# Replacements in a nanobody modelled against RuvC

The starting design is a 123-residue nanobody that sits against a mostly helical patch of RuvC, a Holliday junction nuclease from Bacillales. All structures and binding outcomes here are computational estimates, and none has been measured. Numbering runs sequentially along each chain, without an antibody numbering scheme.

Target sequence: MPRYVGIDPSTKTGFVVLDEDGEVWEARELEGLGENPERMHYLICQVGELIQPGDRVAIEGFGFASQRGFELGGIGWGIRLNLYARDIRYTEIAPSQLKKFTGAGGTAAKEVVAVETYKRWGFQHKSNNVTDAFVLAQIVRAMHEPVKLIKVQQEVIQKLRG

Starting nanobody: QVQLQESGGGLVQAGGSLRVSCAASGRISYFAATAWFRQAPGKEREFLAAMFITGRTEYGDSVRGRFTISRDYAKNSVDLQLDGLRPEDTAVYYCAARFMYSNSLAEGAFDYWGQGTQVTVSS

The predicted pose of the binder on its target:
């Protein structure tokens, strides 16, 4: 069974797994344990454990604000380097691409993204990070499955295919 | 420096049970995986079971259904319950641990090793 995985790196990392039909198999918010560097190590290892060889992975790209955060940068690269060492490929998805794929504008607020996600897929979660991970998983699924897409979604997928 | 120490080995009759324990000098919650291996004379080291940071477990085919790995935070140990023992289970049992996650359960994928504890199963 193919798995489509969305990861929103954060101190409360969003992690979602979809099957080929878009059914949710995992939807979790992951945290570290203890203090850094142990906290970051625990979080990165949790994410790595939940990803299987052959998974199709989408990770939210570094946004402008996250480029200045030591912790977010560390978590984001820790996850990416773990996948790299395992020869597990991933698709980088810009925050604006994520937002556009929901049908919200590319600069939409988190609340708008959550509303649009619920309207489009019936998915809702108390964590915005899990909601973002869900959309990331839908994007990578749409790259590999015959999913019916609206125009803005087609444009996002077209830019990611290269 | 991380140190692993096995205990609980010994002599047991066929069909009997033993519990082997792996105590770590550091917190076991820091390992991405802790695993048990065994090595009989003249044979290669064999993977038996692993405990991952999330609590997920894996078992080697030869011991699935008979051996059970568990984690005890109060004792800071990863234990292996050996049930339905057979003479062919006679071996030195080793604890191993790694800090970083990897798919591999090969012995070369583990960073730290104990000295082993002898399990002998008589017929």

In CDR1, R27 and Y30 meet the target's E38, while A32 rests on its C45. In CDR2, I53 lies across target Y42, C45 and Q46 and joins F52, T54 and R56 around target E49. CDR3 reaches from the target's H41 to its P53, N82 and R86.

Each round modifies the incumbent, the best design so far, and is compared with it. Replacements are always in the nanobody.

## Round 1: F52→R/M100→W

F52 in CDR2 rests against target E49, and M100 in CDR3 only grazes target H41. The predicted effect of replacing both is negative, so the incumbent stays.

The variant has no reliable placement on the target. An arginine near a glutamate looks attractive on paper, but without a pose or separate tests, neither replacement can be blamed.

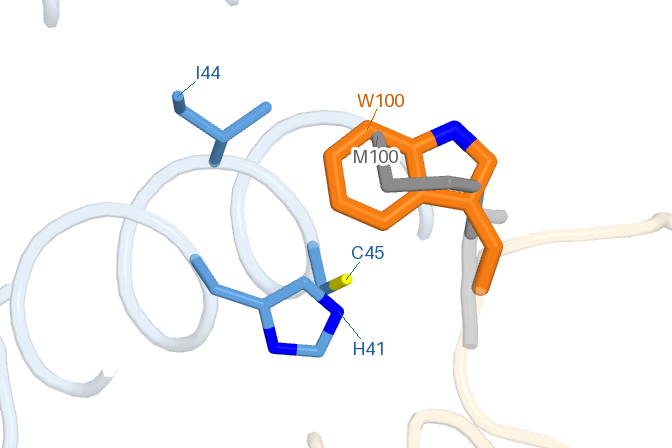
M100→W near target H41, I44 and C45, with the old side chain gray, the new one orange and target residues blue. Throughout, dashed lines are the polar contacts of just the one model drawn; the text follows the consensus of the predictions, so the two can differ.

## Round 2: Y101→H

Y101 in CDR3 lies against the target's G48, E49 and R86, and its backbone hydrogen-bonds to target N82. Predicted affinity is essentially unchanged, and tyrosine is retained.

Histidine keeps the same packing partners, although the bond to N82 disappears. A smaller flat ring apparently covers this surface about as well.

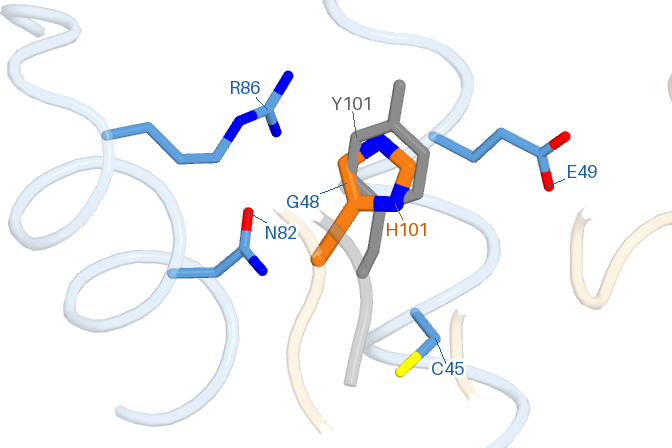
Y101→H with target C45, G48, E49, N82 and R86.

## Round 3: F52→L

This round changes F52, the ring against target E49, on its own. Predicted binding is about the same, and the incumbent stands.

Leucine also leans on E49, which suggests that this contact does not require an aromatic ring.

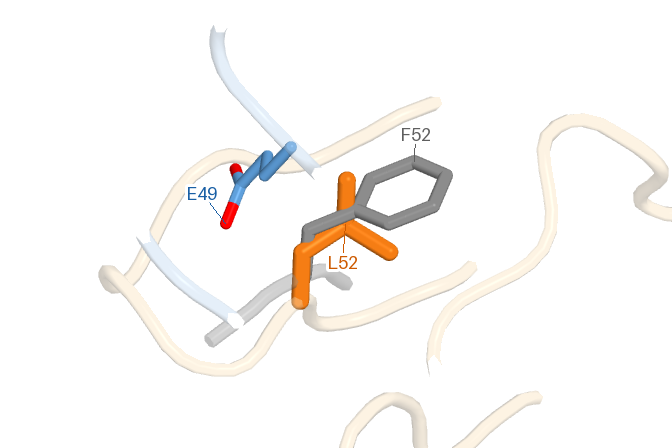
F52→L beside target E49.

## Round 4: F99→Y/N103→R

In CDR3, F99 contacts target H41 through packing and a backbone hydrogen bond. N103 touches target P53 and hydrogen-bonds to target R86. The pair is predicted to destabilize the complex and is dropped.

No dependable pose emerges. Arginine at 103 could be repelled by the target's R86, but the added hydroxyl at 99 may also contribute.

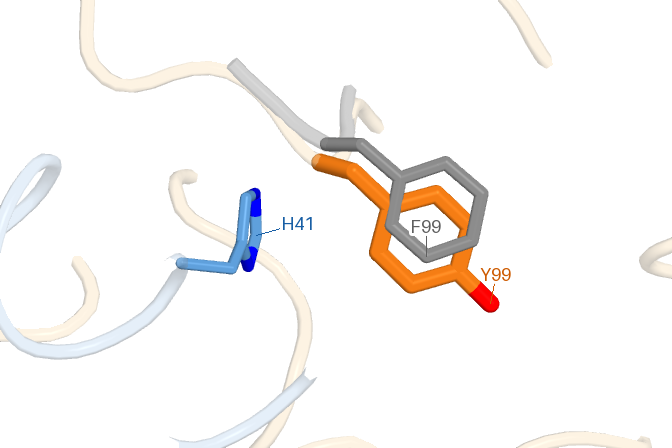
F99→Y near target H41, with the variant laid onto the earlier design's pose.

## Round 5: Y30→F/F52→I

Y30 rests on the target's E38, and F52 on its E49. With both replaced, predicted affinity falls, and the incumbent is kept.

The variant's position is too uncertain to read contacts from. Since leucine is tolerated at 52, isoleucine's branching near the backbone is one possible problem, though this pair cannot separate it from the change at 30.

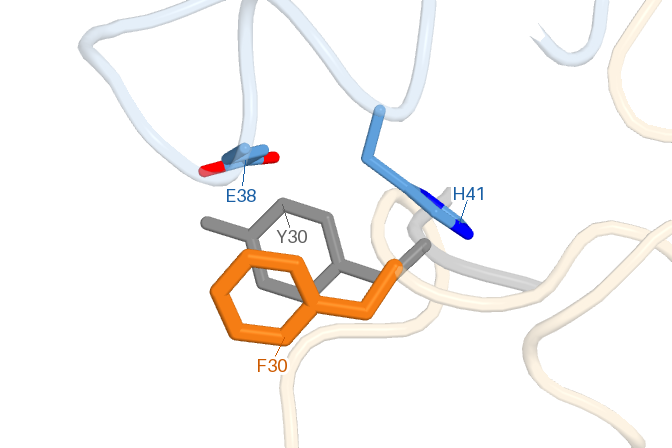
Y30→F with target E38 and H41.

## Round 6: F99→K/N103→Y

The residues replaced are again F99, on target H41, and N103, on target P53 and R86. The predicted effect is roughly neutral, and neither replacement is adopted.

This tie is doubtful because the variant does not settle into a trustworthy pose. It is weak evidence that either position accepts its new side chain.

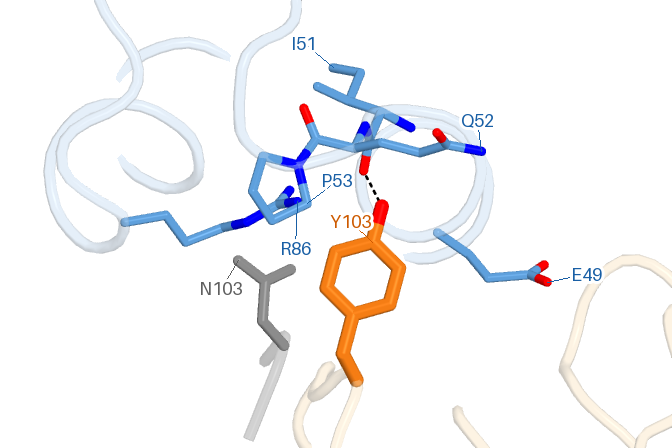
N103→Y with target E49, I51, Q52, P53 and R86.

## Round 7: S29→N/Y30→F

S29 in CDR1 makes no lasting contact with the target, while its neighbor Y30 lies against target E38. Predicted binding is much stronger, and this variant becomes the incumbent.

N29 now nestles against E38 and hydrogen-bonds to it, with both side-chain and backbone bonding. F30 still touches E38 and also reaches target L33 and Y42. The division of labor makes chemical sense: an amide can donate to the carboxylate while a nonpolar ring covers the greasier surface nearby.

Y30→F also appears in the weaker design of round 5, so it does not guarantee a gain. The credit here goes to the pair.

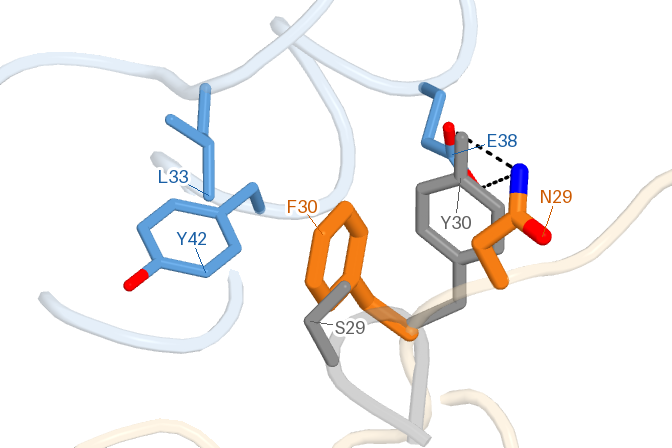
S29→N/Y30→F with target L33, E38 and Y42.

## Round 8: M100→L

In the new incumbent, M100 lies against target C45. Leucine there is predicted to destabilize the complex, so methionine stays.

L100 holds no consistent target contact, and the backbone bond from nanobody Y101 to target N82 is lost too. The shorter, branched side chain probably cannot reach the surface that methionine does.

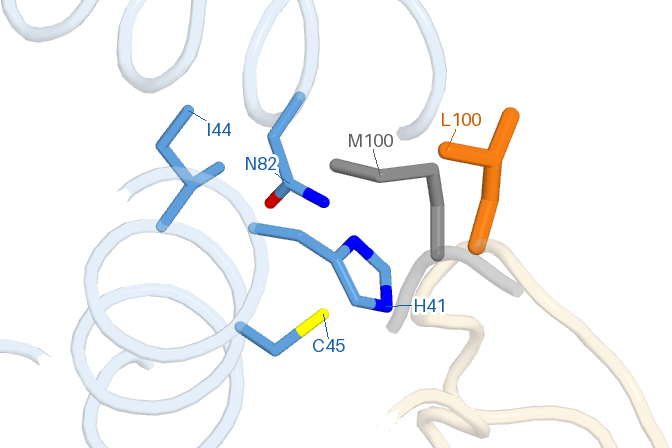
M100→L with target H41, I44, C45 and N82.

## Round 9: T54→N/R56→Y

T54 in CDR2 sits against target Q46 and E49, hydrogen-bonding to E49 through both backbone and side chain. R56 forms a salt bridge with the same glutamate. Predicted affinity falls sharply, and the pair is discarded.

The model cannot place this variant with confidence. Disturbing both polar partners of E49 at once is a plausible cause, but their shares are unknown.

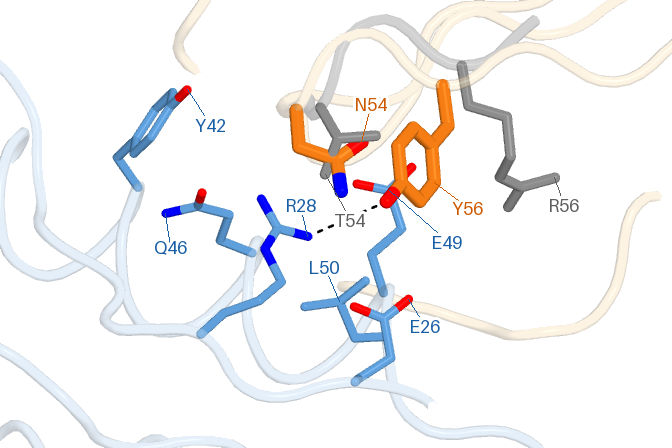
T54→N/R56→Y with target E26, R28, Y42, Q46, E49 and L50.

## Round 10: N103→D

N103 touches the target's P53 and hydrogen-bonds to its R86. The predicted effect is strongly positive, and D103 is carried forward.

Aspartate keeps the P53 contact and turns the hydrogen bond into a salt bridge with R86. The two side chains are nearly identical in shape and nothing else is replaced, so complementary charge is the likely explanation. That also fits the suspicion about arginine here in round 4.

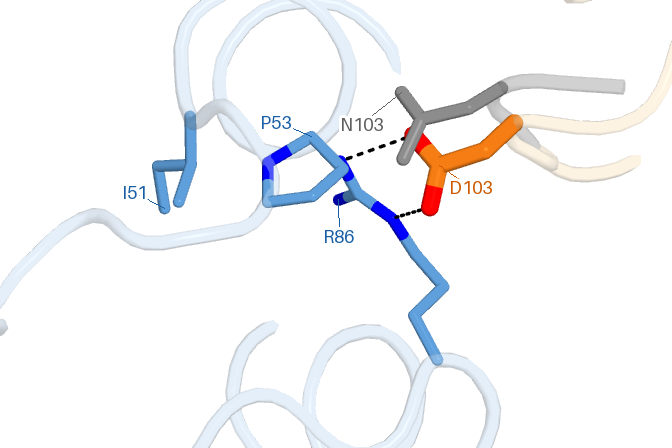
N103→D with target I51, P53 and R86.

## Round 11: F30→W/D103→S

F30 covers target L33, E38 and Y42, while D103 touches target P53 and pairs with target R86. Predicted binding is far weaker, leaving the incumbent in place.

W30 retains L33 and Y42 but loses E38. S103 only brushes P53 and has no salt bridge, and nanobody M100 comes away from target C45. Given round 10, the missing charge probably matters, although the larger ring at 30 may add to the loss.

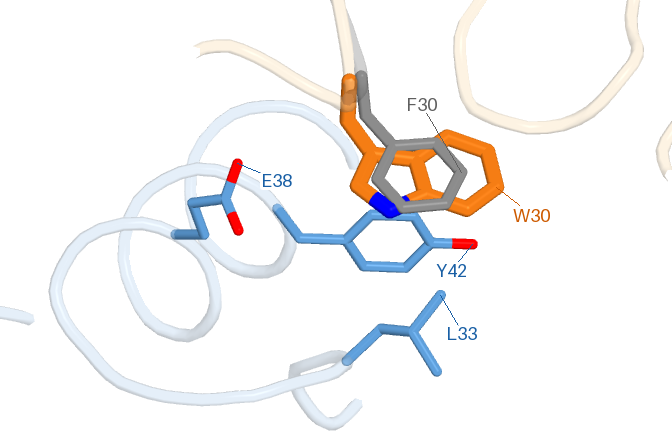
F30→W with target L33, E38 and Y42.

## Round 12: R98→Q/M100→W

R98 in CDR3 has no persistent target contact, and M100 rests on target C45. Together the replacements are predicted to stabilize the complex, giving a new incumbent.

W100 spreads across target H41, I44 and C45, while Q98 stays off the target. Elsewhere, nanobody T54 gains contact with target L50, and F30 loses contact with target E38.

The broad indole plausibly fills the space that leucine fails to reach, though removing the charge at 98 could help indirectly. M100→W is also part of the weaker design in round 1, so its value may depend on the accompanying residues.

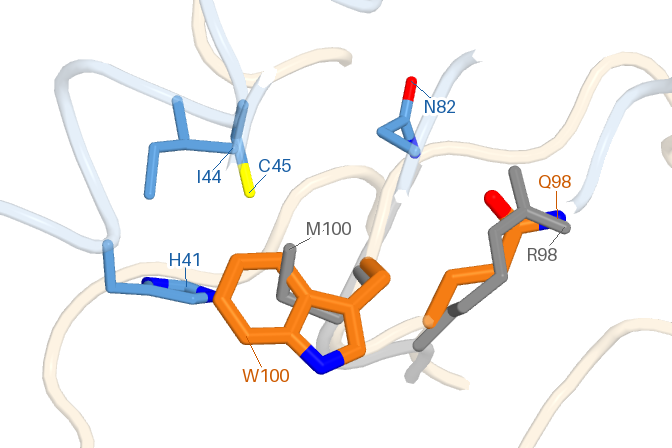
R98→Q/M100→W with target H41, I44, C45 and N82.

## Round 13: R56→K

R56 makes CDR2's salt bridge to target E49. Predicted affinity holds about level, and arginine remains.

Lysine hardly reaches E49, and nanobody T54 loses its contact with target L50. This salt bridge therefore seems dispensable, at least when the position stays positively charged.

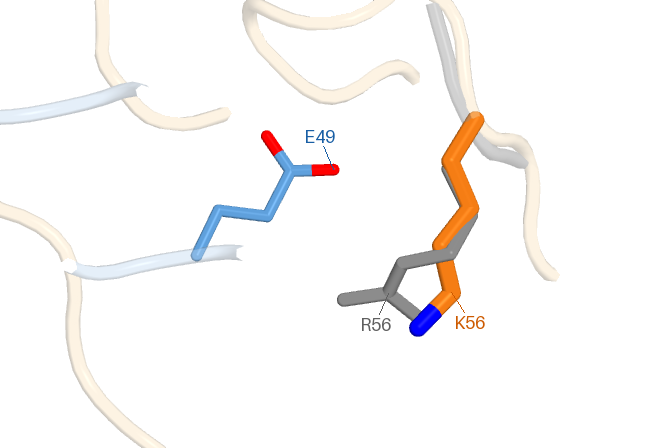
R56→K beside target E49.

## Round 14: F31→W

F31 in CDR1 has only a glancing contact with target H41. The replacement makes no appreciable difference to predicted binding and is not kept.

W31 is just as marginal against H41, so the extra bulk seems to find little to cover. Nanobody F30 regains target E38, while D103 loses its packing against target R86.

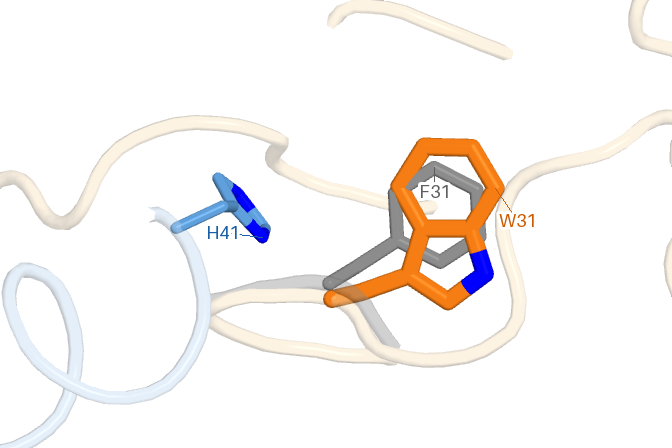
F31→W beside target H41.

## Round 15: I53→N/R56→F

I53 lies across target Y42, C45 and Q46, with a backbone hydrogen bond to target E49. R56 pairs with that glutamate. The predicted effect is strongly negative, and the incumbent survives.

There is no credible pose to inspect. Asparagine would put a polar group on a largely nonpolar patch, and phenylalanine removes the charge near E49. Both designs with an aromatic residue at 56 fare badly, but each carries another replacement.

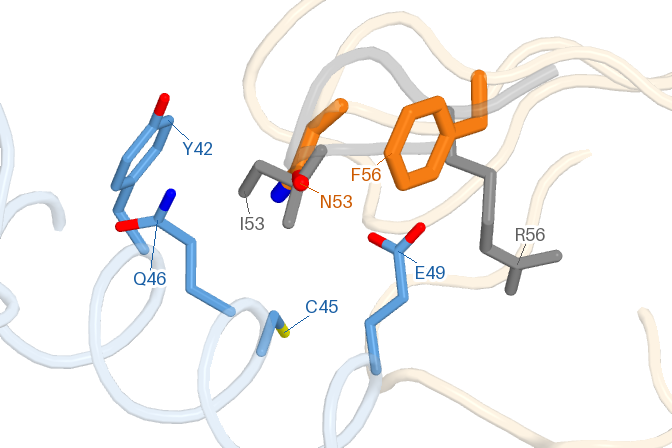
I53→N/R56→F with target Y42, C45, Q46 and E49.

## The final design

The best design overall comes from round 12 and carries S29→N/Y30→F/R98→Q/M100→W/N103→D. Its interface is modelled with confidence, and its predicted binding is much stronger than that of the starting design.

Final nanobody: QVQLQESGGGLVQAGGSLRVSCAASGRINFFAATAWFRQAPGKEREFLAAMFITGRTEYGDSVRGRFTISRDYAKNSVDLQLDGLRPEDTAVYYCAAQFWYSDSLAEGAFDYWGQGTQVTVSS

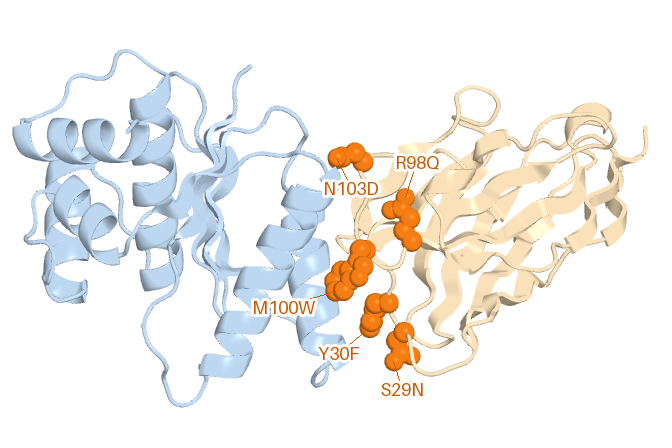
The whole final complex, with the target pale blue, the nanobody pale orange and side chains that differ from the start as orange spheres.

## What this target wants from a binder

The predictions most clearly favor a short acidic side chain at nanobody position 103, facing target R86. At the other end of the site, they favor N29 hydrogen-bonding to target E38, together with F30 on target L33 and Y42. Between these, they favor a far-reaching hydrophobic residue at 100 over target H41, I44 and C45, best as tryptophan accompanied by Q98.

The modelled interface also rests on F99 against target H41, nonpolar I53 across target Y42, C45 and Q46, and T54 bonding to target E49. These are sensible to keep, although none is tested alone. There is more latitude at 31, 52, 56 and 101, where tryptophan, leucine, lysine and histidine, respectively, leave predicted affinity about level.

The predictions argue against leucine at 100 and against giving up the acid at 103. With less certainty, they also disfavor arginine or isoleucine at 52, and aromatic residues at 56 combined with asparagine at 53 or 54.